A lone tryptophan sits at one edge of a largely helical site on the target, a DUF4844 domain-containing protein from Pseudoalteromonas. An 85-residue minibinder was modelled against this site. All structures and binding effects described here were inferred by computation, and none was measured.

Target sequence: MYDPLEDIIDQKLDVSDETVRSLISLSKGDLFSDLPGEIPGEKEMLIEHFQTVIDAIIQGIVANPSKLWVFTIIQTALIEIDGEDTETKEHFGDHIEMIMDVLSIESSDGLLGHYL

Starting binder: MSEEEQKEKNKIMRELFMYLRKKMDEIVEKKKDEDEEVVEKELEKLIDQFPELIDYFGKEYGILLLKFMIFKLRKLKKKKKKKKN

Folding the sequences together gives this model.
Amino acid sequence: MYDPLEDIIDQKLDVSDETVRSLISLSKGDLFSDLPGEIPGEKEMLIEHFQTVIDAIIQGIVANPSKLWVFTIIQTALIEIDGEDTETKEHFGDHIEMIMDVLSIESSDGLLGHYL
Amino acid sequence: MSEEEQKEKNKIMRELFMYLRKKMDEIVEKKKDEDEEVVEKELEKLIDQFPELIDYFGKEYGILLLKFMIFKLRKLKKKKKKKKN
Repeated sequence: MYDPLEDIIDQKLDVSDETVRSLISLSKGDLFSDLPGEIPGEKEMLIEHFQTVIDAIIQGIVANPSKLWVFTIIQTALIEIDGEDTETKEHFGDHIEMIMDVLSIESSDGLLGHYL
Repeated sequence: MSEEEQKEKNKIMRELFMYLRKKMDEIVEKKKDEDEEVVEKELEKLIDQFPELIDYFGKEYGILLLKFMIFKLRKLKKKKKKKKN
């Protein structure tokens, strides 16, 4: 069975106090504000999934400053989003990329492309 | 620990993760008609059998796995009709 985490090239992340503060700020932002909102509960579901991911990262990133660790966390949510429509996946992916930006991760080494 | 030892440990931990997730999926599918609380306790007992995963990835990972399995259970129930806030 293929696990796309196998293709991740691990990288030690430079995690500072500012890094953590930026993640917290992102988690408190106006998440998924540009989602159309036609389906009842869809935006709340995406916020809940994203919040679960970013909260885990905030809590564990100092002890686990590893690209592989971060994507292990993220993959858990990507698997659960895999069955959603294209627009939903695109919005979720955009928010995951914001986490990558805060952590200075330039590529998911194909992980996002596999699920989104 | 050397880079090679770390890569091998990462591979072993990913294999354990895939096994644990498969077992959690089986519990959720088999017991999709049971109360969420009953399923949650069974999933917690299963996660407790894999302390090396939790030590390796952190306890935040165990909490996250549990939350996502509950999200999956809720989807299989076609909505929690009795959930109130």

Each mutant carried swaps in the binder and was compared with the reference, the best design up to that point.

The first mutant had glutamine in place of Glu60 and asparagine in place of Leu64, both on binder helix 4. Glu60 had touched target Gln59 and Gly60, and Leu64 had lain against Thr52, Ala56 and Thr76. It came out far behind in the prediction, with no reliable pose. Burying a polar amide where leucine had fitted may have been costly.

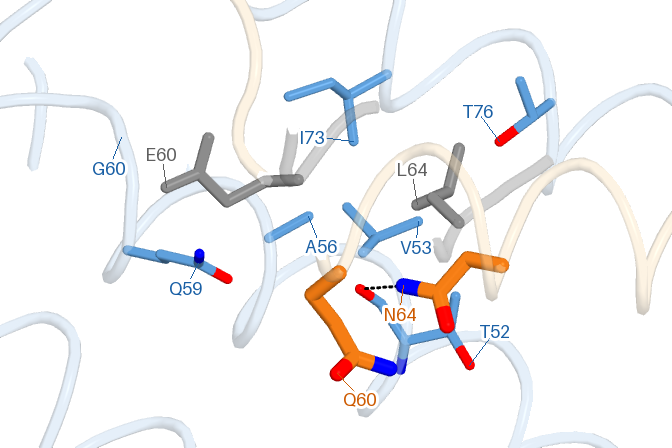
Asparagine in place of Leu64 and glutamine in place of Glu60 (old side chains gray, new orange), with target Thr52, Ala56 and Gln59 in blue. In every panel, a dashed line is a polar contact in that particular model; some don't hold up in repeat predictions, and the text doesn't count them.

Next came glutamine in place of Tyr61, which had touched target Thr72 and Ile73, and serine in place of Phe68, which had nestled among target His49, Thr52, Val53, Thr76, Ala77 and Glu80. This helix 4 pair scored far below the reference and could not be placed confidently. Serine probably left the ring's pocket empty.

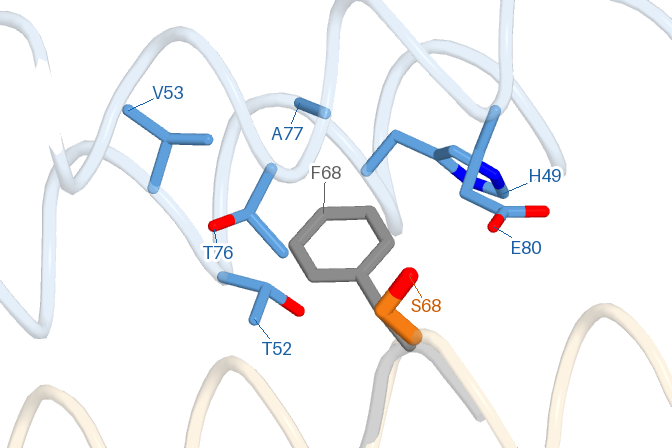
Serine in place of Phe68, with target His49, Val53 and Thr76.

Farther along helix 4, serine went in place of Phe71 and tyrosine in place of Lys75. The ring had covered target Glu48, His49 and Thr52, while the lysine had paired with Glu84. The mutant scored below the reference. Its pose was uncertain, and losing either the packing or the salt bridge could have been responsible.

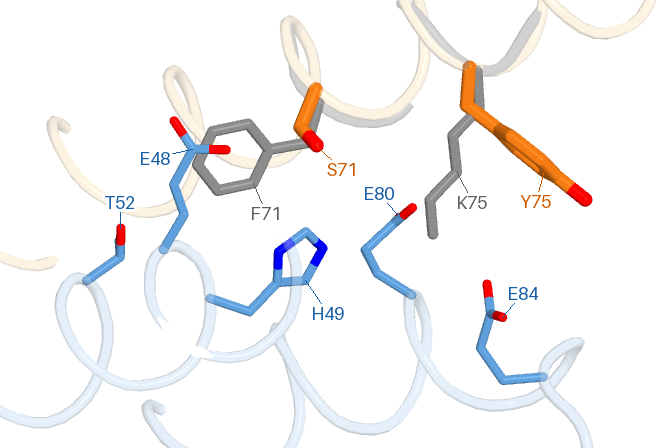
Serine in place of Phe71 and tyrosine in place of Lys75, with target His49 and Glu84.

Histidine in place of Lys72, which had rested on target Glu80, was paired with arginine in place of Lys75, the partner of target Glu84. The pair came out behind in the prediction. Both new residues formed backbone-involving hydrogen bonds with Glu80, and the salt bridge survived. Binder Arg14 took over from Asn10 against target Leu68, and binder Glu60 left target Gly60. These contacts did not clearly explain the drop.

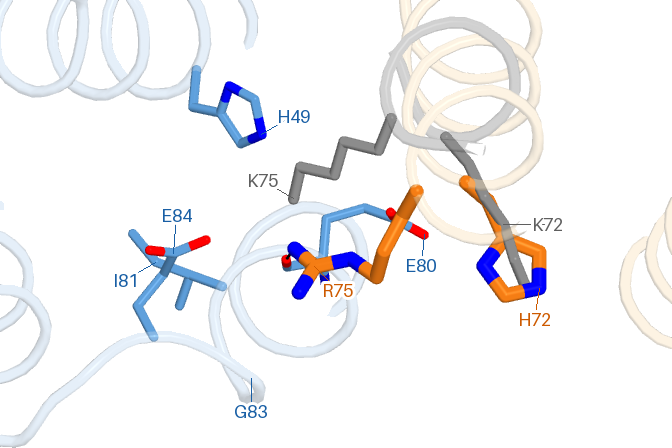
Histidine in place of Lys72 and arginine in place of Lys75, with target Glu80 and Glu84.

Another mutant had leucine in place of Phe57 on helix 3 and glutamine in place of the pocket-filling Phe68. Phe57 had touched target Thr72 and made a backbone hydrogen bond to Trp69. It scored far below the reference, without a dependable pose. Glutamine was plausibly too polar beside target Val53 and Ala77.

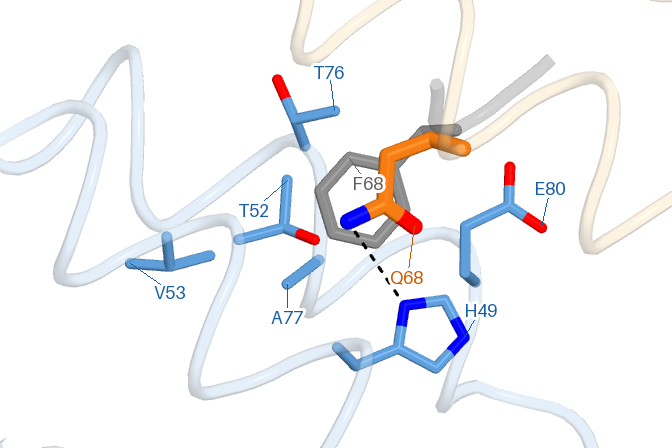
Glutamine in place of Phe68, with target Val53, Thr76 and Ala77.

Histidine in place of Gln6, a helix 1 residue with no lasting target contact, accompanied phenylalanine in place of Tyr61, over target Thr72 and Ile73. This mutant came out ahead in the prediction and became the reference. Phe61 kept both contacts, while binder Asn10 left target Leu68. Shedding the hydroxyl may have suited the nonpolar isoleucine, though neither swap was tested alone.

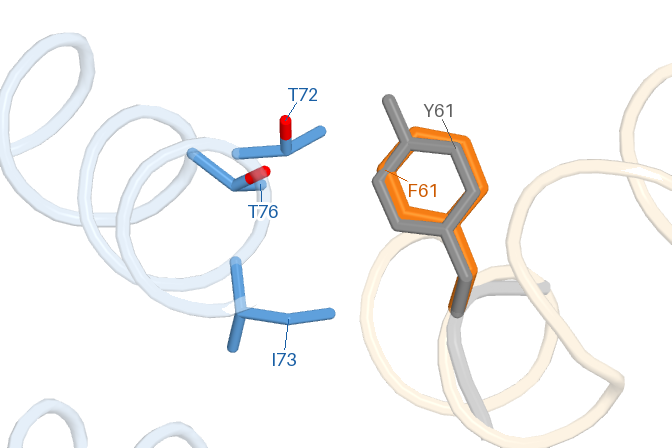
Phenylalanine in place of Tyr61, with target Thr72 and Ile73.

With His6 and Phe61 carried forward, glutamine went in place of Glu60, beside target Gln59, and serine in place of Leu65, which had only grazed target Thr76. The result scored far below the reference, and no trustworthy pose emerged. Leu65 may have supported the binder's own fold, or the Glu60 swap may have mattered.

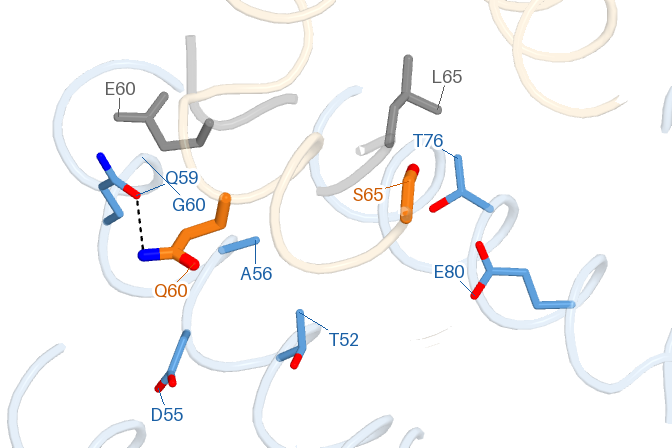
Glutamine in place of Glu60 and serine in place of Leu65, with target Gln59 and Thr76.

Isoleucine in place of Phe68 and tyrosine in place of Phe71 altered both rings that met target His49 and Thr52. The prediction put this mutant behind. In a shifted pose, Ile68 lost target Thr52, Val53 and Ala77, and Tyr71 lay on Met45 and His49. Binder Tyr56 reached target Trp69, but Phe57 lost its hydrogen bond there. Isoleucine seemed to underfill the pocket.

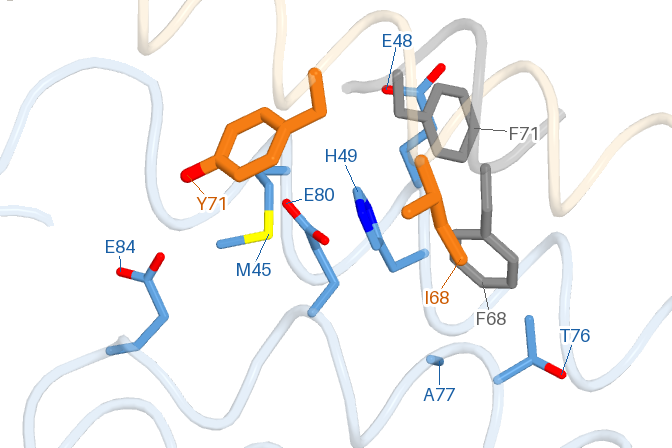
Isoleucine in place of Phe68 and tyrosine in place of Phe71, with target Met45, His49 and Thr76.

Lysine in place of Glu60 and alanine in place of Phe61 changed the residues facing target Gln59, Gly60, Thr72 and Ile73. The mutant scored far below the reference. With no credible pose, the charge reversal could not be separated from the loss of the ring.

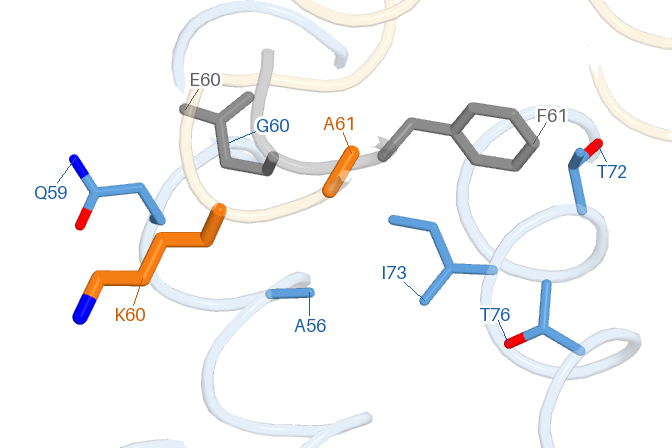
Lysine in place of Glu60 and alanine in place of Phe61, with target Gln59 and Ile73.

Aspartate in place of Glu60, by target Gln59, came with tyrosine in place of Phe71, over target Glu48, His49 and Thr52. Conservative as both swaps were, they came out far behind in the prediction and left the pose unresolved. Shorter reach or the added hydroxyl might have spoiled the fit.

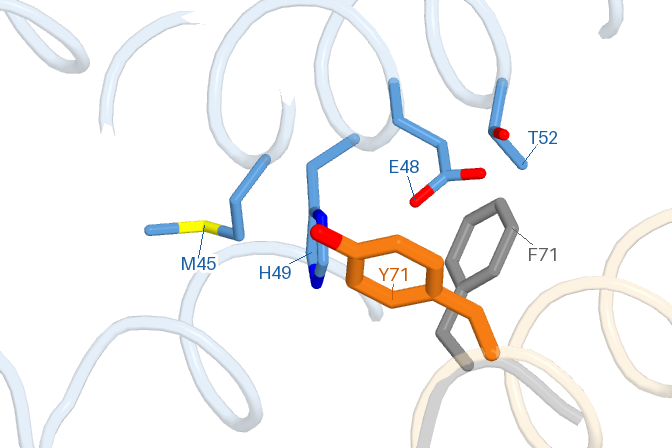
Tyrosine in place of Phe71, with target Glu48, His49 and Thr52.

Then isoleucine went in place of Leu64, which in this reference touched target Thr52, Ala56, Ile73 and Thr76, and alanine in place of Phe71, over target His49. Scoring far below the reference, the mutant found no convincing placement. Alanine presumably gave up the ring's packing, and isoleucine's branching may have fitted poorly.

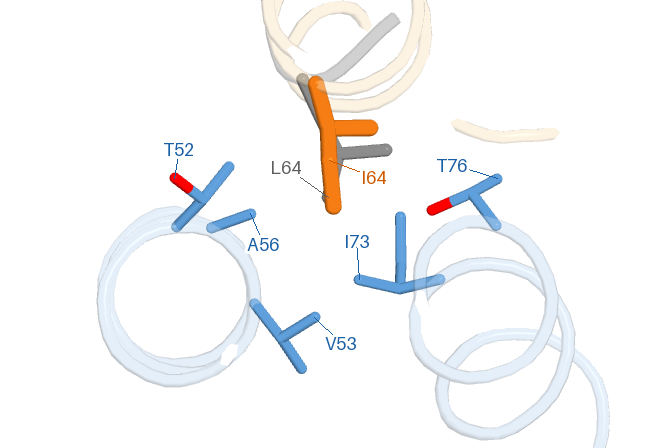
Isoleucine in place of Leu64, with target Ala56, Ile73 and Thr76.

Tryptophan in place of Phe68, in the pocket by target Val53, was joined by arginine in place of Lys72, now only brushing target Glu80. The pair fell far behind in the prediction, with an uncertain pose. The double ring was possibly too large for the pocket.

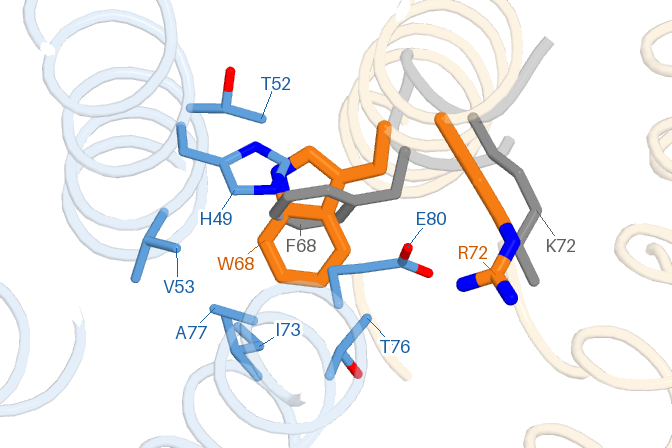
Tryptophan in place of Phe68 and arginine in place of Lys72, with target Val53 and Glu80.

Lysine was put in place of both Arg21 and Glu60. Arg21, on helix 1, had touched target Ile79 and formed a salt bridge with Glu80, while Glu60 had met target Gln59 and Gly60. This scored far below the reference and gave no reliable complex. Losing arginine's broad charged group or reversing the charge at position 60 could have contributed.

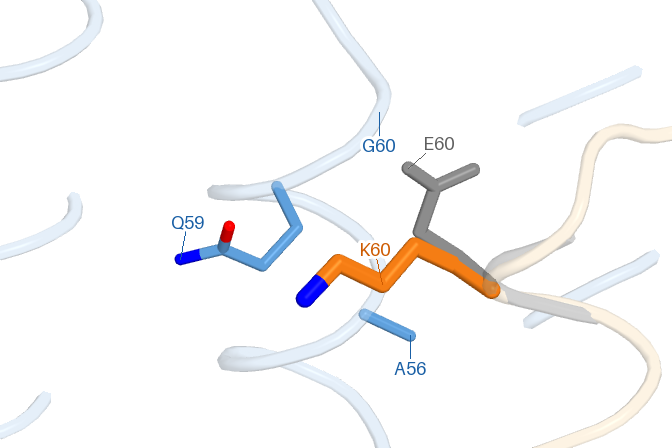
Lysine in place of Glu60, with target Ala56, Gln59 and Gly60.

Histidine in place of Leu64, by target Ala56 and Ile73, was combined with tyrosine in place of Phe71, by target His49. The mutant came out far behind in the prediction, its placement unsettled. A polar ring probably suited leucine's niche poorly, although every mutant containing Tyr71 had also lost ground.

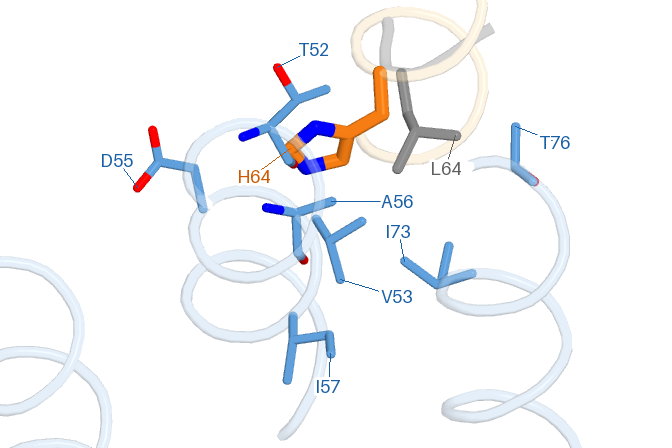
Histidine in place of Leu64, with target Ala56, Ile73 and Thr76.

Phenylalanine in place of Leu65, at the fringe of target Thr76, accompanied glutamine in place of Phe68 in the neighbouring pocket. Together they scored far below the reference, with no dependable pose. A ring added nearby apparently could not stand in for the one removed.

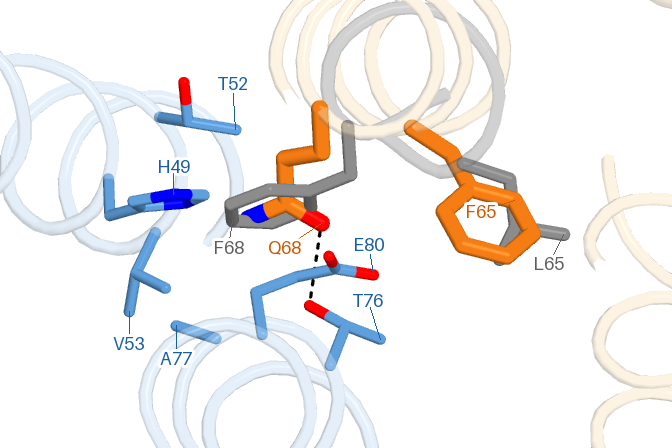
Phenylalanine in place of Leu65 and glutamine in place of Phe68, with target Val53 and Thr76.

On helix 1, asparagine went in place of Lys11, which had skimmed target Glu6, and phenylalanine in place of Arg14, which had paired with target Asp3 and touched Leu5. The mutant came out behind in the prediction. The pose shifted, Asn11 made no lasting contact, and Phe14 lay on Asp3 and Leu5 without a salt bridge. This acidic stretch likely preferred positive partners.

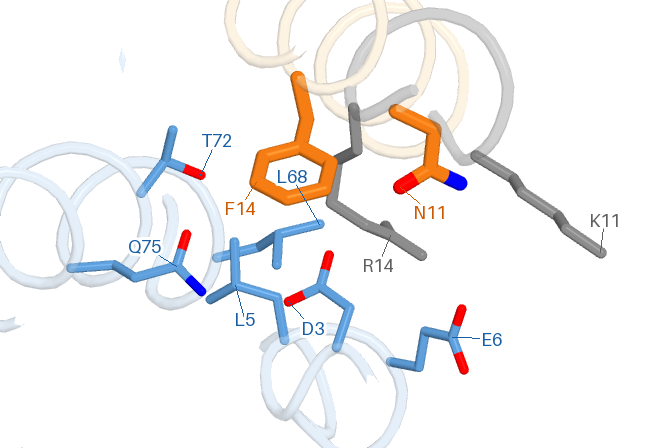
Asparagine in place of Lys11 and phenylalanine in place of Arg14, with target Asp3, Leu5 and Glu6.

Valine in place of Glu60, by target Gln59 and Gly60, came with serine in place of Phe61, over target Thr72 and Ile73. The mutant scored about level with the reference and was not kept. Val60 touched target Ala56 and Gln59, Ser61 had no stable partner, and binder Arg21 gained a hydrogen bond to the backbone of target Thr76. The new contacts may have offset the missing ring.

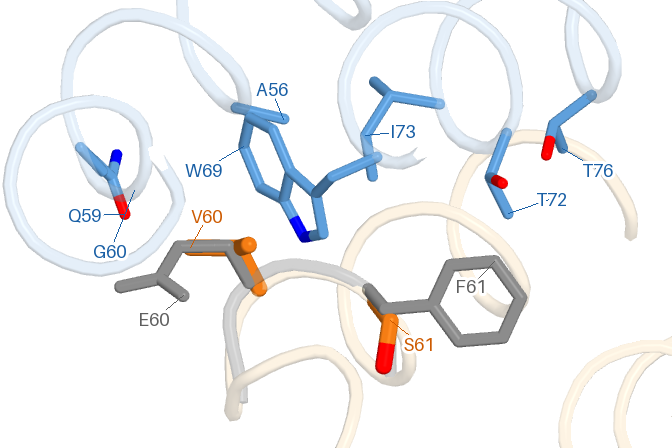
Valine in place of Glu60 and serine in place of Phe61, with target Ala56, Gln59 and Ile73.

Leucine in place of Phe17 on helix 1 was paired with proline in place of Lys59 on helix 4. Phe17 had grazed target Gln75 and Thr76, and Lys59 had lacked a steady target contact. This mutant came out far ahead in the prediction and became the reference. Leu17 only brushed target Thr72, and Pro59 made no lasting contact. Binder Met18 gained target Met1 and Asp3, while binder Arg21 traded its salt bridge with target Glu80 for a hydrogen bond to Thr76. The smaller leucine may have let helix 1 settle, or proline may have steadied the start of helix 4.

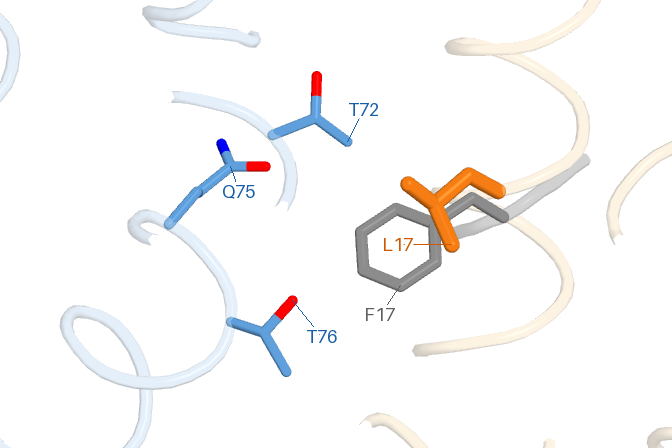
Leucine in place of Phe17, with target Thr72, Gln75 and Thr76.

That mutant, carrying His6, Leu17, Pro59 and Phe61, was the best overall. It scored far above the start and had a confidently predicted interface.

Final binder: MSEEEHKEKNKIMRELLMYLRKKMDEIVEKKKDEDEEVVEKELEKLIDQFPELIDYFGPEFGILLLKFMIFKLRKLKKKKKKKKN

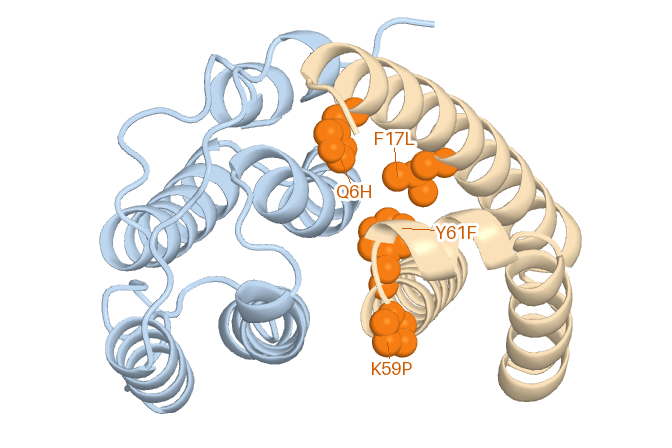
The whole final complex, with the target pale blue, the binder pale orange and side chains that differ from the start as orange spheres.

The predictions favored a binder whose helix 4 laid nonpolar side chains on the target: leucine at 64 against Ile73 and Thr76, phenylalanine at 68 in the pocket by Val53 and Ala77, and phenylalanine at 71 over His49. Around that core, the best design kept binder Phe57 by target Trp69, Met18 by target Met1 and Arg21 by target Thr76. Positive side chains at binder positions 14, 74 and 75 met target Asp3, Glu48 and Glu84, respectively.

Phenylalanine suited binder position 61, though the ring was dispensable alongside Val60, and the largest predicted gain came from Leu17 with Pro59, outside the main contacts. The predictions disfavored mutants with polar, smaller, bulkier or differently branched side chains at 64, 68 or 71, with glutamine, lysine or aspartate at 60, or with less positive charge facing the target's acidic patches. Since all swaps came in pairs, each single-position preference remained an inference.